# A nanobody against a phage head-tail connector protein

Let's begin with an aspartate. It sits on a helix of our target, the Head Tail Connector Protein of an unclassified Caudoviricetes phage, and two loops of our starting nanobody converge on it. Every structure and every effect on binding that I describe is a computed prediction, with no measurement behind it.

Here is the target: MTNYTDYDFYKNIYKGDMPETDFNKVIVRASYEVQKNIFNRDIKGYEDEVQMATCSVADILLKVEQLENKKDTILSNNNLKSESVGDYSRTFDTLGIDNVNVEISNQKEKIKEKLRRYLLHTGLLYRGV

And here is the starting nanobody: QVQLVESGGGSVQAGGSLRLSCAASGNTSSIKMVGWFRQAPGKEREGVAALHIRYRYAYYADSVKGRFTVSLDNAKNTVYLQMNSLKPEDTALYYCAARENSFLFGALSPSEYDYWGQGTQVTVSA

Structure prediction before any mutation:
């Protein structure tokens, strides 16, 4: 499957801020997310809208990746050194993970909002009955 | 159908300037990008510049970047190519082309364009 957009569009038309190396990490997933939500429909006539939507999803997916990395760092630091003290210390580490998970969930909900913003008027999101 | 008519070609000495025009007529609302191409004798046609009409974003071949500027006059359905600091190697038959998709991929690829003008000659003498 060909990506729905490229870095030139992202940088120069969408006016995105991520470096090309980061864009390349997320563009395939961003394109797939859009493709899934438009049911692999033909985008003829709506190429600009699909490209804008894909760029906005790419920004969100980069943020999600950064949050996942933050969660991995919390887990790998093994700062549960107070396990011998009981559940208090474990509760503290769980709250840090929970806060990151909440933010990840918030970012994923923004994907739906961005798709509607750019694509609702196109009919590409229509699910039928 | 879309018709494209180029004008503004001519002869100029190196360092000079020319402005090419590409006037579009017919079903122009379907056109999402306009490109400028050139073909020197014995060479393949190559992309020079392209314009994404809706967002007015211009893309240039490295060989002309900083010297050429593309612009649009919506009221006249006309795209311009301002060519400054012309060099003998810019000598070519220049074509205007249009396409119905707005992907920047292939914006300088002749095979990606649907409609073509007849061309206008630009000659730059040393």
């Amino acid at each position: 499957m060909t990506n729905y957009t490229d870095y030139d569009f992202y940088k120069n038309i969408y006016k995105g801020d991520m470096p090309e190396t980061d864009f390349n990490k997320v563009i395939v997933r961003a394109s797939y997310e859009v493709q899934k939500n438009i049911f692999n429909r033909d985008i003829k006539g709506y190429e600009d809208e699909v490209q804008m939507a894909t760029c906005s999803v790419a920004d969100i997916l980069l943020k999600v990746e950064q949050l996942e990395n933050k969660k991995d760092t919390i887990l790998s630091n093994n700062n549960l050194k107070s396990e011998s003290v009981g559940d208090y210390s474990r509760t503290f580490d769980t709250l840090g993970i929970d806060n990151v998970n909440v933010e990840i969930s918030n970012q994923k909900e923004k994907i739906k909002e961005k798709l509607r913003r750019y694509l609702l008027h196109t009919g590409l999101l229509y699910r039928g009955v | 159908q879309v018709q494209l008519v180029e004008s503004g070609g001519g002869s100029v000495q190196a360092g000079g300037s020319l402005r090419l025009s590409c006037a579009a007529s017919g079903n122009t609302s379907s056109i999402k990008m306009v490109g400028w191409f050139r073909q020197a004798p014995g060479k393949e046609r190559e992309g020079v510049a392209a314009l994404h009409i809706r967002y007015r974003y211009a893309y240039y071949a490295d060989s002309v970047k900083g010297r050429f500027t593309v612009s649009l006059d919506n009221a006249k359905n006309t795209v311009y190519l301002q060519m400054n600091s012309l060099k003998p190697e810019d000598t070519a038959l220049y074509y205007c082309a249009a396409r119905e998709n707005s992907f920047l991929f292939g914006a300088l690829s002749p095979s990606e364009y649907d409609y073509w003008g007849q061309g206008t000659q630009v000659t730059v003498s040393a």

I number each chain sequentially, without an antibody numbering scheme. Our aspartate is the target's Asp48, flanked by Glu47 and Glu49, with Gln51 nearby. Another helical stretch of the target supplies Asp8, Phe9, Asn12 and Ile13, with Asp6 in the loop before it.

The binder meets this surface mainly through CDR2 and CDR3. Its His52 lies against Ile13 and hydrogen-bonds to Asp48, while its Arg54 forms salt bridges with Asp48 and Glu49. Mutations are always in the binder, and each mutant is compared with the current lead, the best design so far.

## The CDR2 tyrosines and their CDR3 neighbours

We start with Y55K/S102T. The binder's Tyr55, in CDR2, rests against the target's Ile13 and Asp48, and its Ser102, in CDR3, hydrogen-bonds to Asp48. As long as this pair is included, the binder is predicted to fall far short of the current lead. The model cannot place it reliably, so we have no new contacts to read. Lysine gives up a flat ring and threonine adds a methyl group, and either could be responsible.

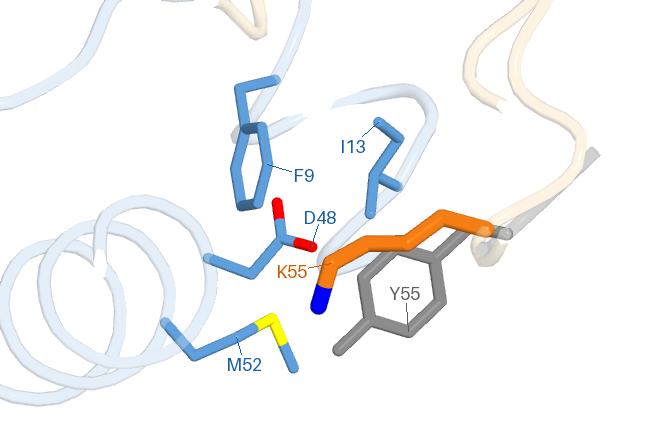
Y55K, overlaid on the earlier design's pose near Phe9, Ile13, Asp48 and Met52, with the old side chain gray, the new one orange and target residues blue. Dashes in these pictures mark polar contacts in a single prediction; a bond that most other predictions lack is treated as absent in the text.

Next comes Y57H/F103L. Tyr57 in CDR2 hydrogen-bonds to the target's Asn12 and leans on Asn12 and Ile13, while Phe103 in CDR3 lies against Ile43, Glu47 and Gln51. These mutations are expected to lower affinity sharply, and again no dependable binding arrangement emerges. Both side chains shrink, which plausibly costs contact area, but we cannot divide the blame.

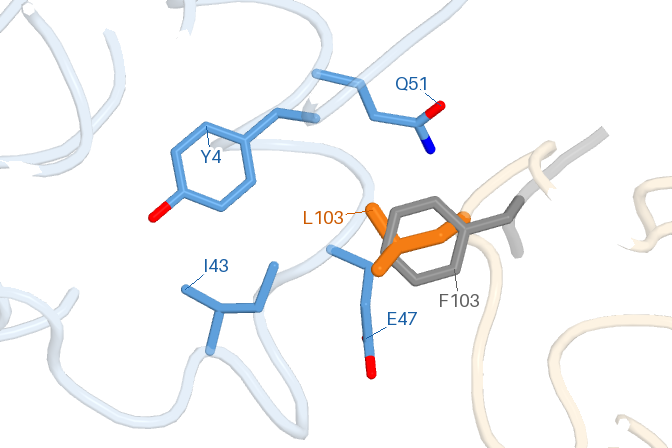
F103L beside the target's Tyr4, Ile43, Glu47 and Gln51.

Now take Y55I/Y59M, both in CDR2. Tyr55 sits on the target's Ile13 and Asp48, and Tyr59 only grazes Asp8. The predicted outcome is a large loss of binding, with the binder's position uncertain. Isoleucine is hydrophobic, but its branched shape may be a poor substitute for a ring. With methionine arriving alongside it, that remains a guess.

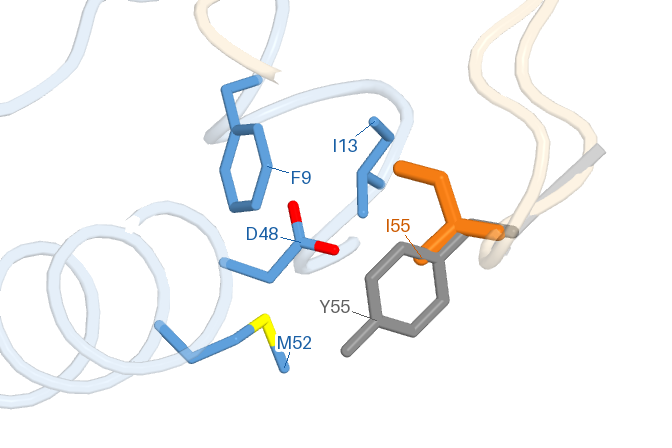
Y55I, overlaid on the earlier design's pose near the target's Phe9, Ile13, Asp48 and Met52.

## The rim of the site

Our starting design is still the lead when we come to N101S/F105K in CDR3. Asn101 rests against the target's Glu47, and Phe105 hydrogen-bonds to Asp6 through its backbone. In the prediction, the binder bearing this pair outperforms the current lead, so we carry both forward.

Lys105 keeps the backbone bond, Ser101 has no consistent partner in this model, and Phe103 loses touch with the target's Ile43. Those contacts do not explain the gain. A positive charge might suit this acidic surface, but neither mutation can claim the credit alone.

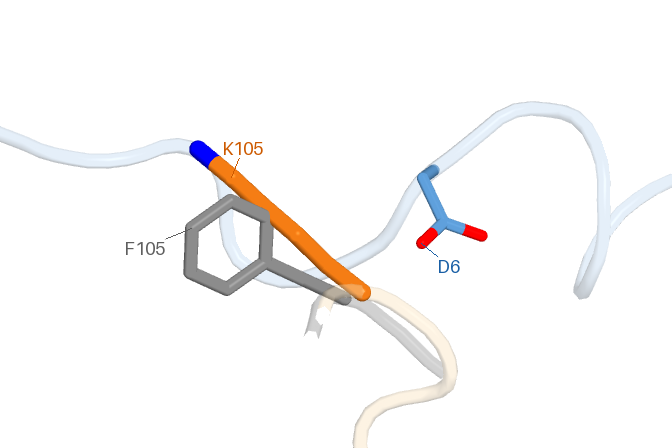
F105K next to the target's Asp6.

Over in CDR1 we have K32R, where the lysine just brushes the target's Gly45 and Glu47. This mutant likely binds more tightly than the current lead, according to the model, and takes its place. The arginine itself only skims Gly45, but the binder's Ser102 gains a backbone hydrogen bond to Glu47. The benefit may therefore be indirect, through the way CDR3 settles.

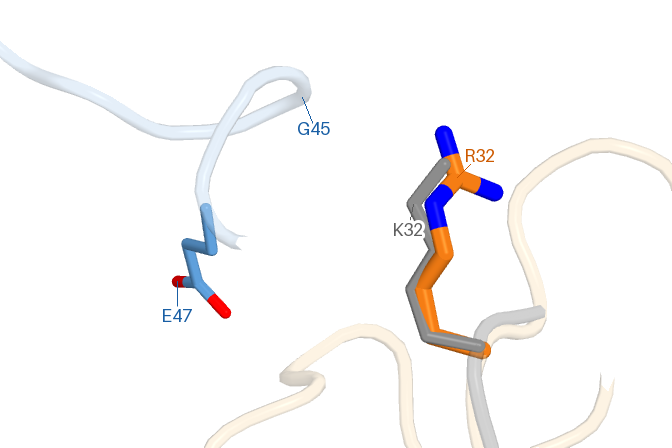
K32R near the target's Gly45 and Glu47.

Then there is I53L, at a CDR2 position with no lasting contact with the target. With leucine here, the binder is predicted to track the current lead closely. Leucine finds no partner either, so the target probably has little way to tell these isomers apart. We keep isoleucine.

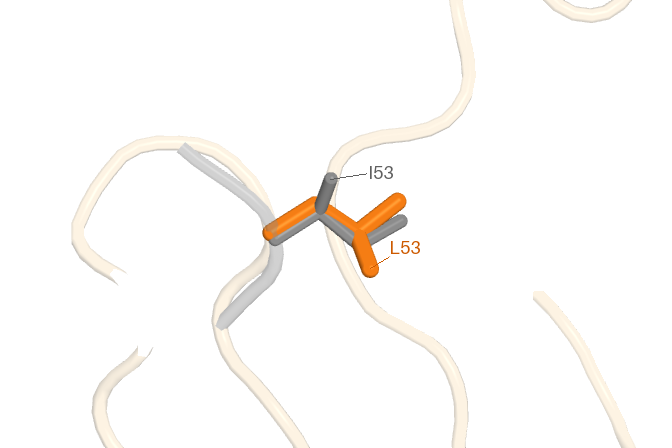
I53L, with no target residue close enough to be drawn.

We return to the binder's Tyr59, at the fringe of the target's Asp8, with Y59K. This mutation is expected to raise affinity, and it joins the lead. Lys59 forms a salt bridge with Asp8, and the binder's Tyr57 now both hydrogen-bonds to that aspartate and lies against it. The likely lesson is that a ring making little contact beside a carboxylate can usefully be exchanged for a complementary charge.

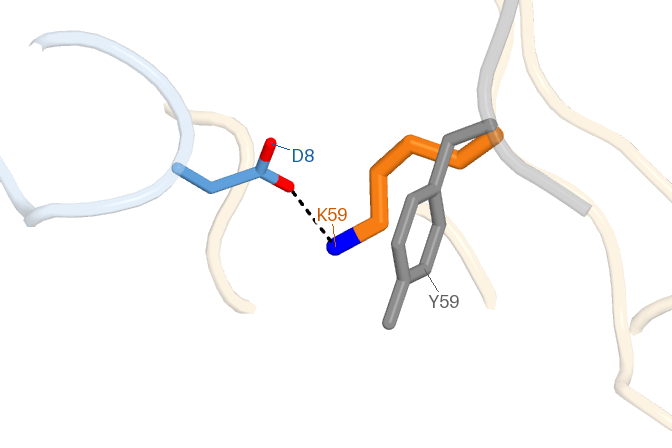
Y59K beside the target's Asp8.

## Around Asp48 and the Lys44 loop

Consider Y57H/S102K. In the current lead, Tyr57 touches the target's Asp8, Asn12 and Ile13, hydrogen-bonding to the first two. Ser102 bonds to Glu47 and Gln51 through its backbone, and to Asp48 and Gln51 through its side chain. The computed outcome is a large loss of binding, and the model settles on no trustworthy placement. Histidine may lack tyrosine's reach, and lysine may be too long for the serine's spot. Notice that Y57H has only appeared with a companion, so its own cost is unknown.

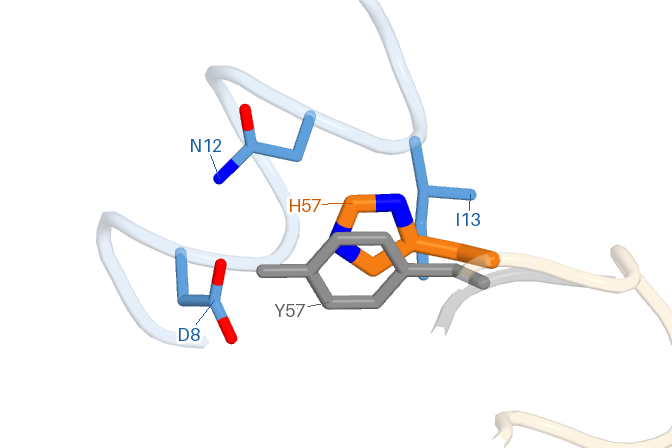
Y57H among the target's Asp8, Asn12 and Ile13.

S102R changes that same serine alone, amid its bonds to the target's Glu47, Asp48 and Gln51. The binder bearing it does far worse than the current lead in the prediction. Arginine makes only glancing contact with those residues, and the hydrogen bonds are gone, although the binder's Phe103 regains Ile43. You might expect a positive charge to thrive among acids, but this position seems to need a small hydroxyl side chain that lets the backbone come close. The threonine and lysine mutants fit that reading, though neither isolates it.

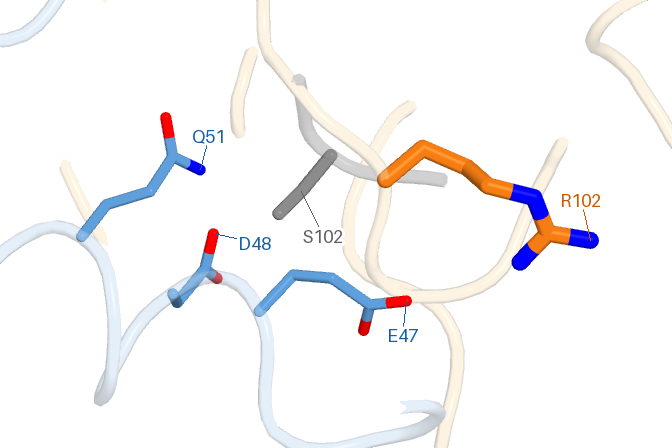
S102R facing the target's Glu47, Asp48 and Gln51.

With Y55F we remove only the hydroxyl from the ring that lies on the target's Ile13 and Asp48. The model puts this binder roughly on par with the current lead. Phenylalanine preserves both contacts, suggesting that the ring does the work and the hydroxyl is dispensable. The lead keeps its tyrosine.

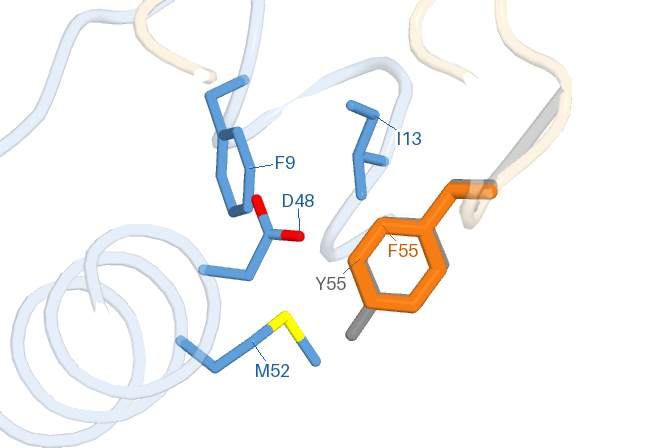
Y55F near the target's Phe9, Ile13, Asp48 and Met52.

Now look at E100I. In the current lead, Glu100 of CDR3 forms a salt bridge with the target's Lys44. With this mutation included, the binder should stay about level with the lead in predicted affinity. Isoleucine merely brushes Lys44 and Glu47, so the bridge disappears at little apparent cost. Ion pairs near solvent often contribute little, because water competes for both charges, and this may be such a case. Glu100 stays.

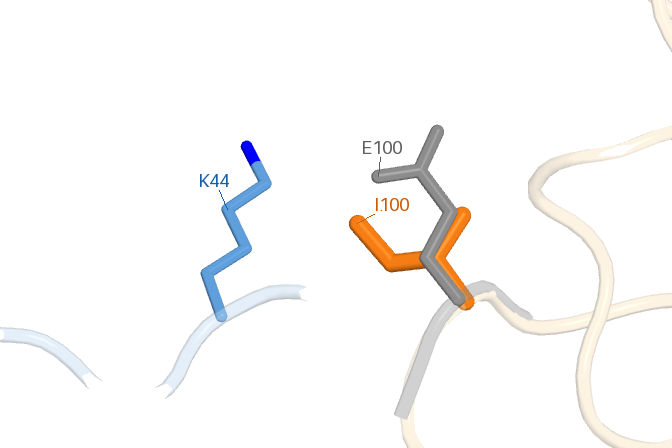
E100I next to the target's Lys44.

## The Phe9 and Ile13 patch, and Asp6 beside it

The binder's Leu104, in CDR3, nestles against the target's Asp8, Phe9 and Ile13, and here we make L104T. This mutation is expected to lower affinity. Threonine still touches Asp8 and Phe9 and adds a hydrogen bond to Asp6, but it no longer reaches Ile13.

The neighbours shift too. The binder's Ser101, which bonds to Glu47 in the lead, loses that bond. Ser102 gives up bonds to Glu47 and Gln51 while gaining one to the backbone of Asp48, and Phe103 picks up Ile43. Apparently the new contacts cannot repay the lost hydrophobic cover and the disturbed loop.

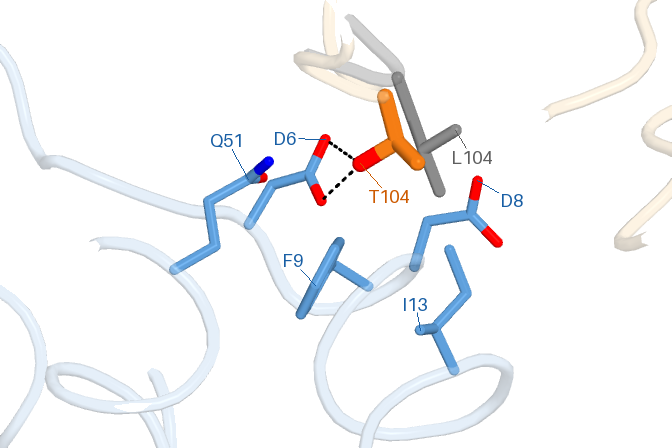
L104T among the target's Asp6, Asp8, Phe9, Ile13 and Gln51.

Y55V/S101R changes both loops, replacing the ring on the target's Ile13 and Asp48 and the serine bonded to Glu47. The predicted result is a loss of binding. Arg101 lies against Glu47 and forms a salt bridge with it, while Val55 holds Ile13 but lets go of Asp48. The binder's Tyr57 also stops leaning on Asp8, and Ser102 loses its backbone bond to Gln51. I suspect the missing ring, since every mutant without one at position 55 fares worse, but each of those carries a second mutation.

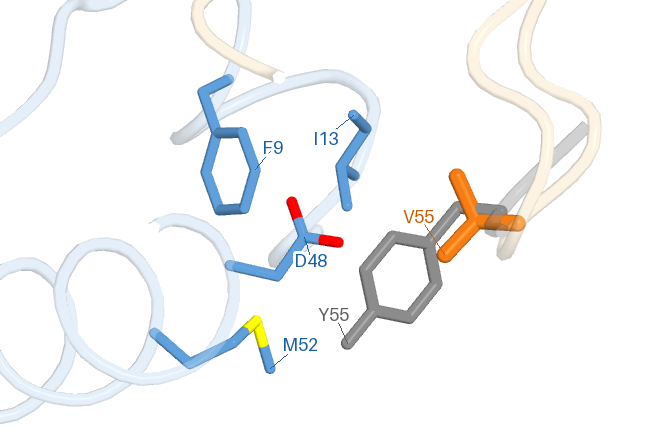
Y55V near the target's Phe9, Ile13, Asp48 and Met52.

In K59R/L104V, we replace the lysine paired with the target's Asp8 and the leucine covering Asp8, Phe9 and Ile13. The binder bearing both is computed to fall well behind the current lead. Arg59 touches Asp8 and forms salt bridges with both Asp6 and Asp8. Val104 lies against Thr5, Asp6 and Phe9, with a backbone bond to Gln51, but misses Ile13.

Meanwhile the binder's Phe103 trades Gln51 for Tyr4, and Ser102 loses bonds to Glu47 and Gln51. A shorter side chain at 104 may let CDR3 slip, although we cannot rule out a cost from the arginine.

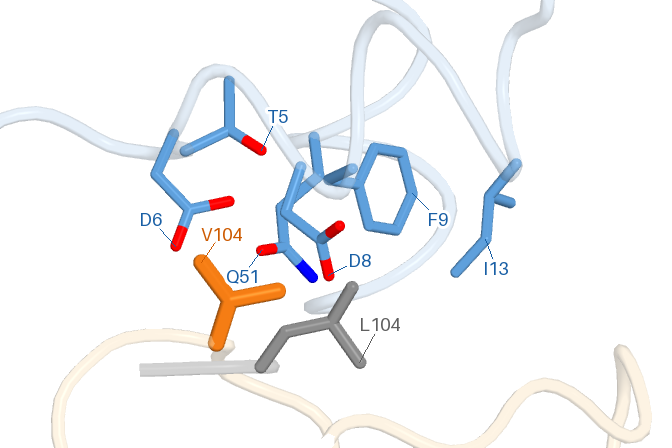
L104V among the target's Thr5, Asp6, Asp8, Phe9, Ile13 and Gln51.

L104H puts a polar ring in place of the leucine on the target's Asp8, Phe9 and Ile13. Here the prediction is a binder likely much looser than the current lead. Histidine hydrogen-bonds to Asp8, touches Asp8 and Phe9, and makes a backbone bond to Gln51, yet Ile13 is again out of contact. The binder's Phe103 gains Tyr4, but the salt bridges from Lys59 and Glu100 vanish, as does Ser102's backbone bond to Glu47. Perhaps histidine, drawn toward Asp8, displaces the lysine and leaves the hydrophobic patch poorly covered.

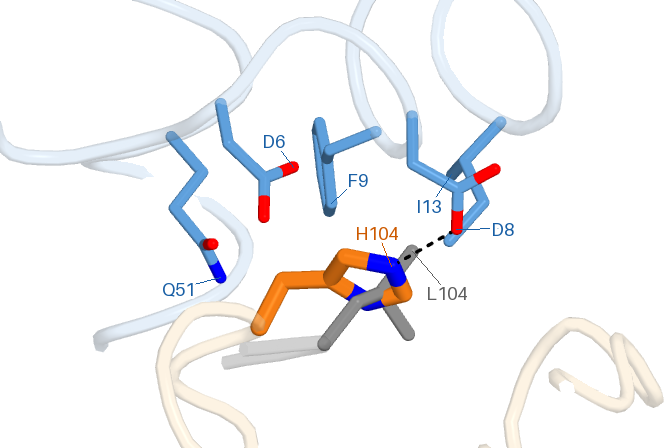
L104H among the target's Asp6, Asp8, Phe9, Ile13 and Gln51.

L104F puts a nonpolar ring in place of that leucine, over the same target residues. As long as it is included, the binder is predicted to keep pace with the current lead. Phenylalanine retains Asp8, Phe9 and Ile13 and adds a backbone bond to Asp6. Elsewhere, the binder's Phe103 gains Tyr4, and Tyr57 loses its hold on Asp8. We keep leucine, but the comparison suggests that this position needs a hydrophobic side chain large enough to reach Ile13.

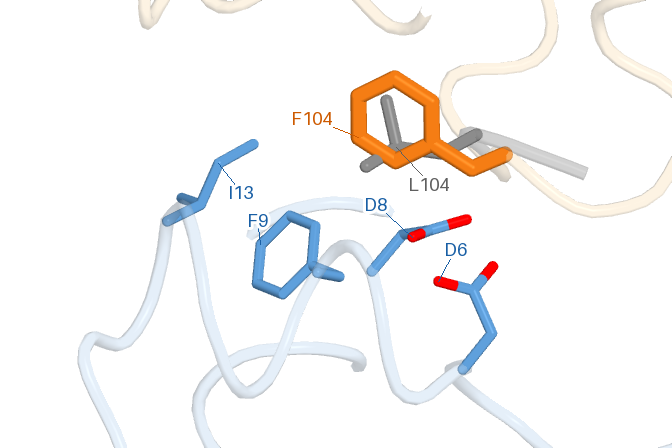
L104F against the target's Asp6, Asp8, Phe9 and Ile13.

One position along is K105I, where the lysine hydrogen-bonds to the target's Asp6 through its backbone. This mutation is expected to leave affinity essentially intact, and we do not carry it forward. Isoleucine keeps the bond and also rests against Asp6. Phenylalanine, lysine and isoleucine all make this backbone contact, so the side chain seems fairly free to vary, and the lysine's charge looks unnecessary.

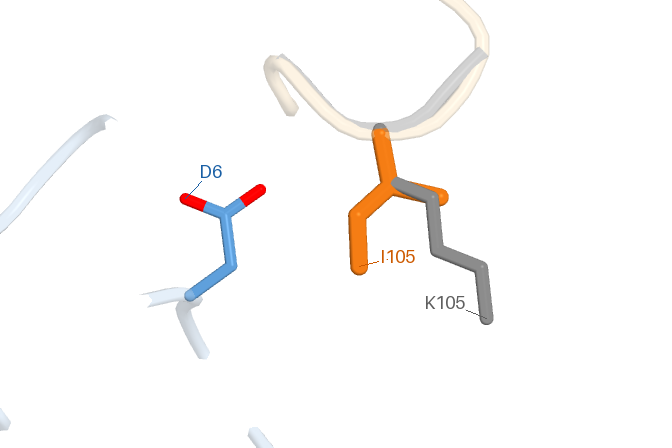
K105I next to the target's Asp6.

## The interface as a whole

The best design carries K32R/Y59K/N101S/F105K. It is predicted to bind far better than the starting nanobody, and its interface is modelled with confidence.

Here is its sequence: QVQLVESGGGSVQAGGSLRLSCAASGNTSSIRMVGWFRQAPGKEREGVAALHIRYRYAKYADSVKGRFTVSLDNAKNTVYLQMNSLKPEDTALYYCAARESSFLKGALSPSEYDYWGQGTQVTVSA

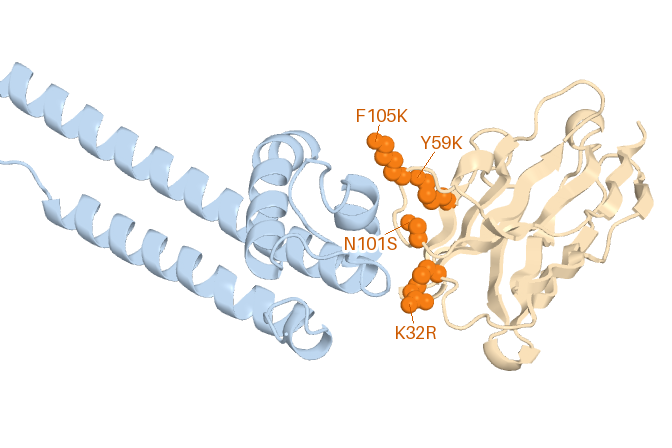
The whole final complex, with the target pale blue, the binder pale orange and the side chains that differ from the start as orange spheres.

So what does this target want? The predictions favor hydrophobic cover for its Phe9 and Ile13, with leucine or phenylalanine at binder position 104, and tyrosine or phenylalanine at 55 spanning Ile13 and Asp48. They favor serine at 102, bonding to the target's Glu47, Asp48 and Gln51, and lysine at 59, paired with Asp8. Arginine at 32 seems to help indirectly.

The binder's His52, Arg54, Tyr57 and Phe103 also carry the modelled interface and are sensible to keep, though none is changed on its own. Positions 53, 100 and 105 tolerate the single mutations we have seen. The predictions argue against long side chains at 102, short or polar ones at 104 and, less certainly, giving up the ring at 55. Acidic as this site is, they favor added positive charge only where it leaves the hydrophobic contacts and the serine's hydrogen bonds in place.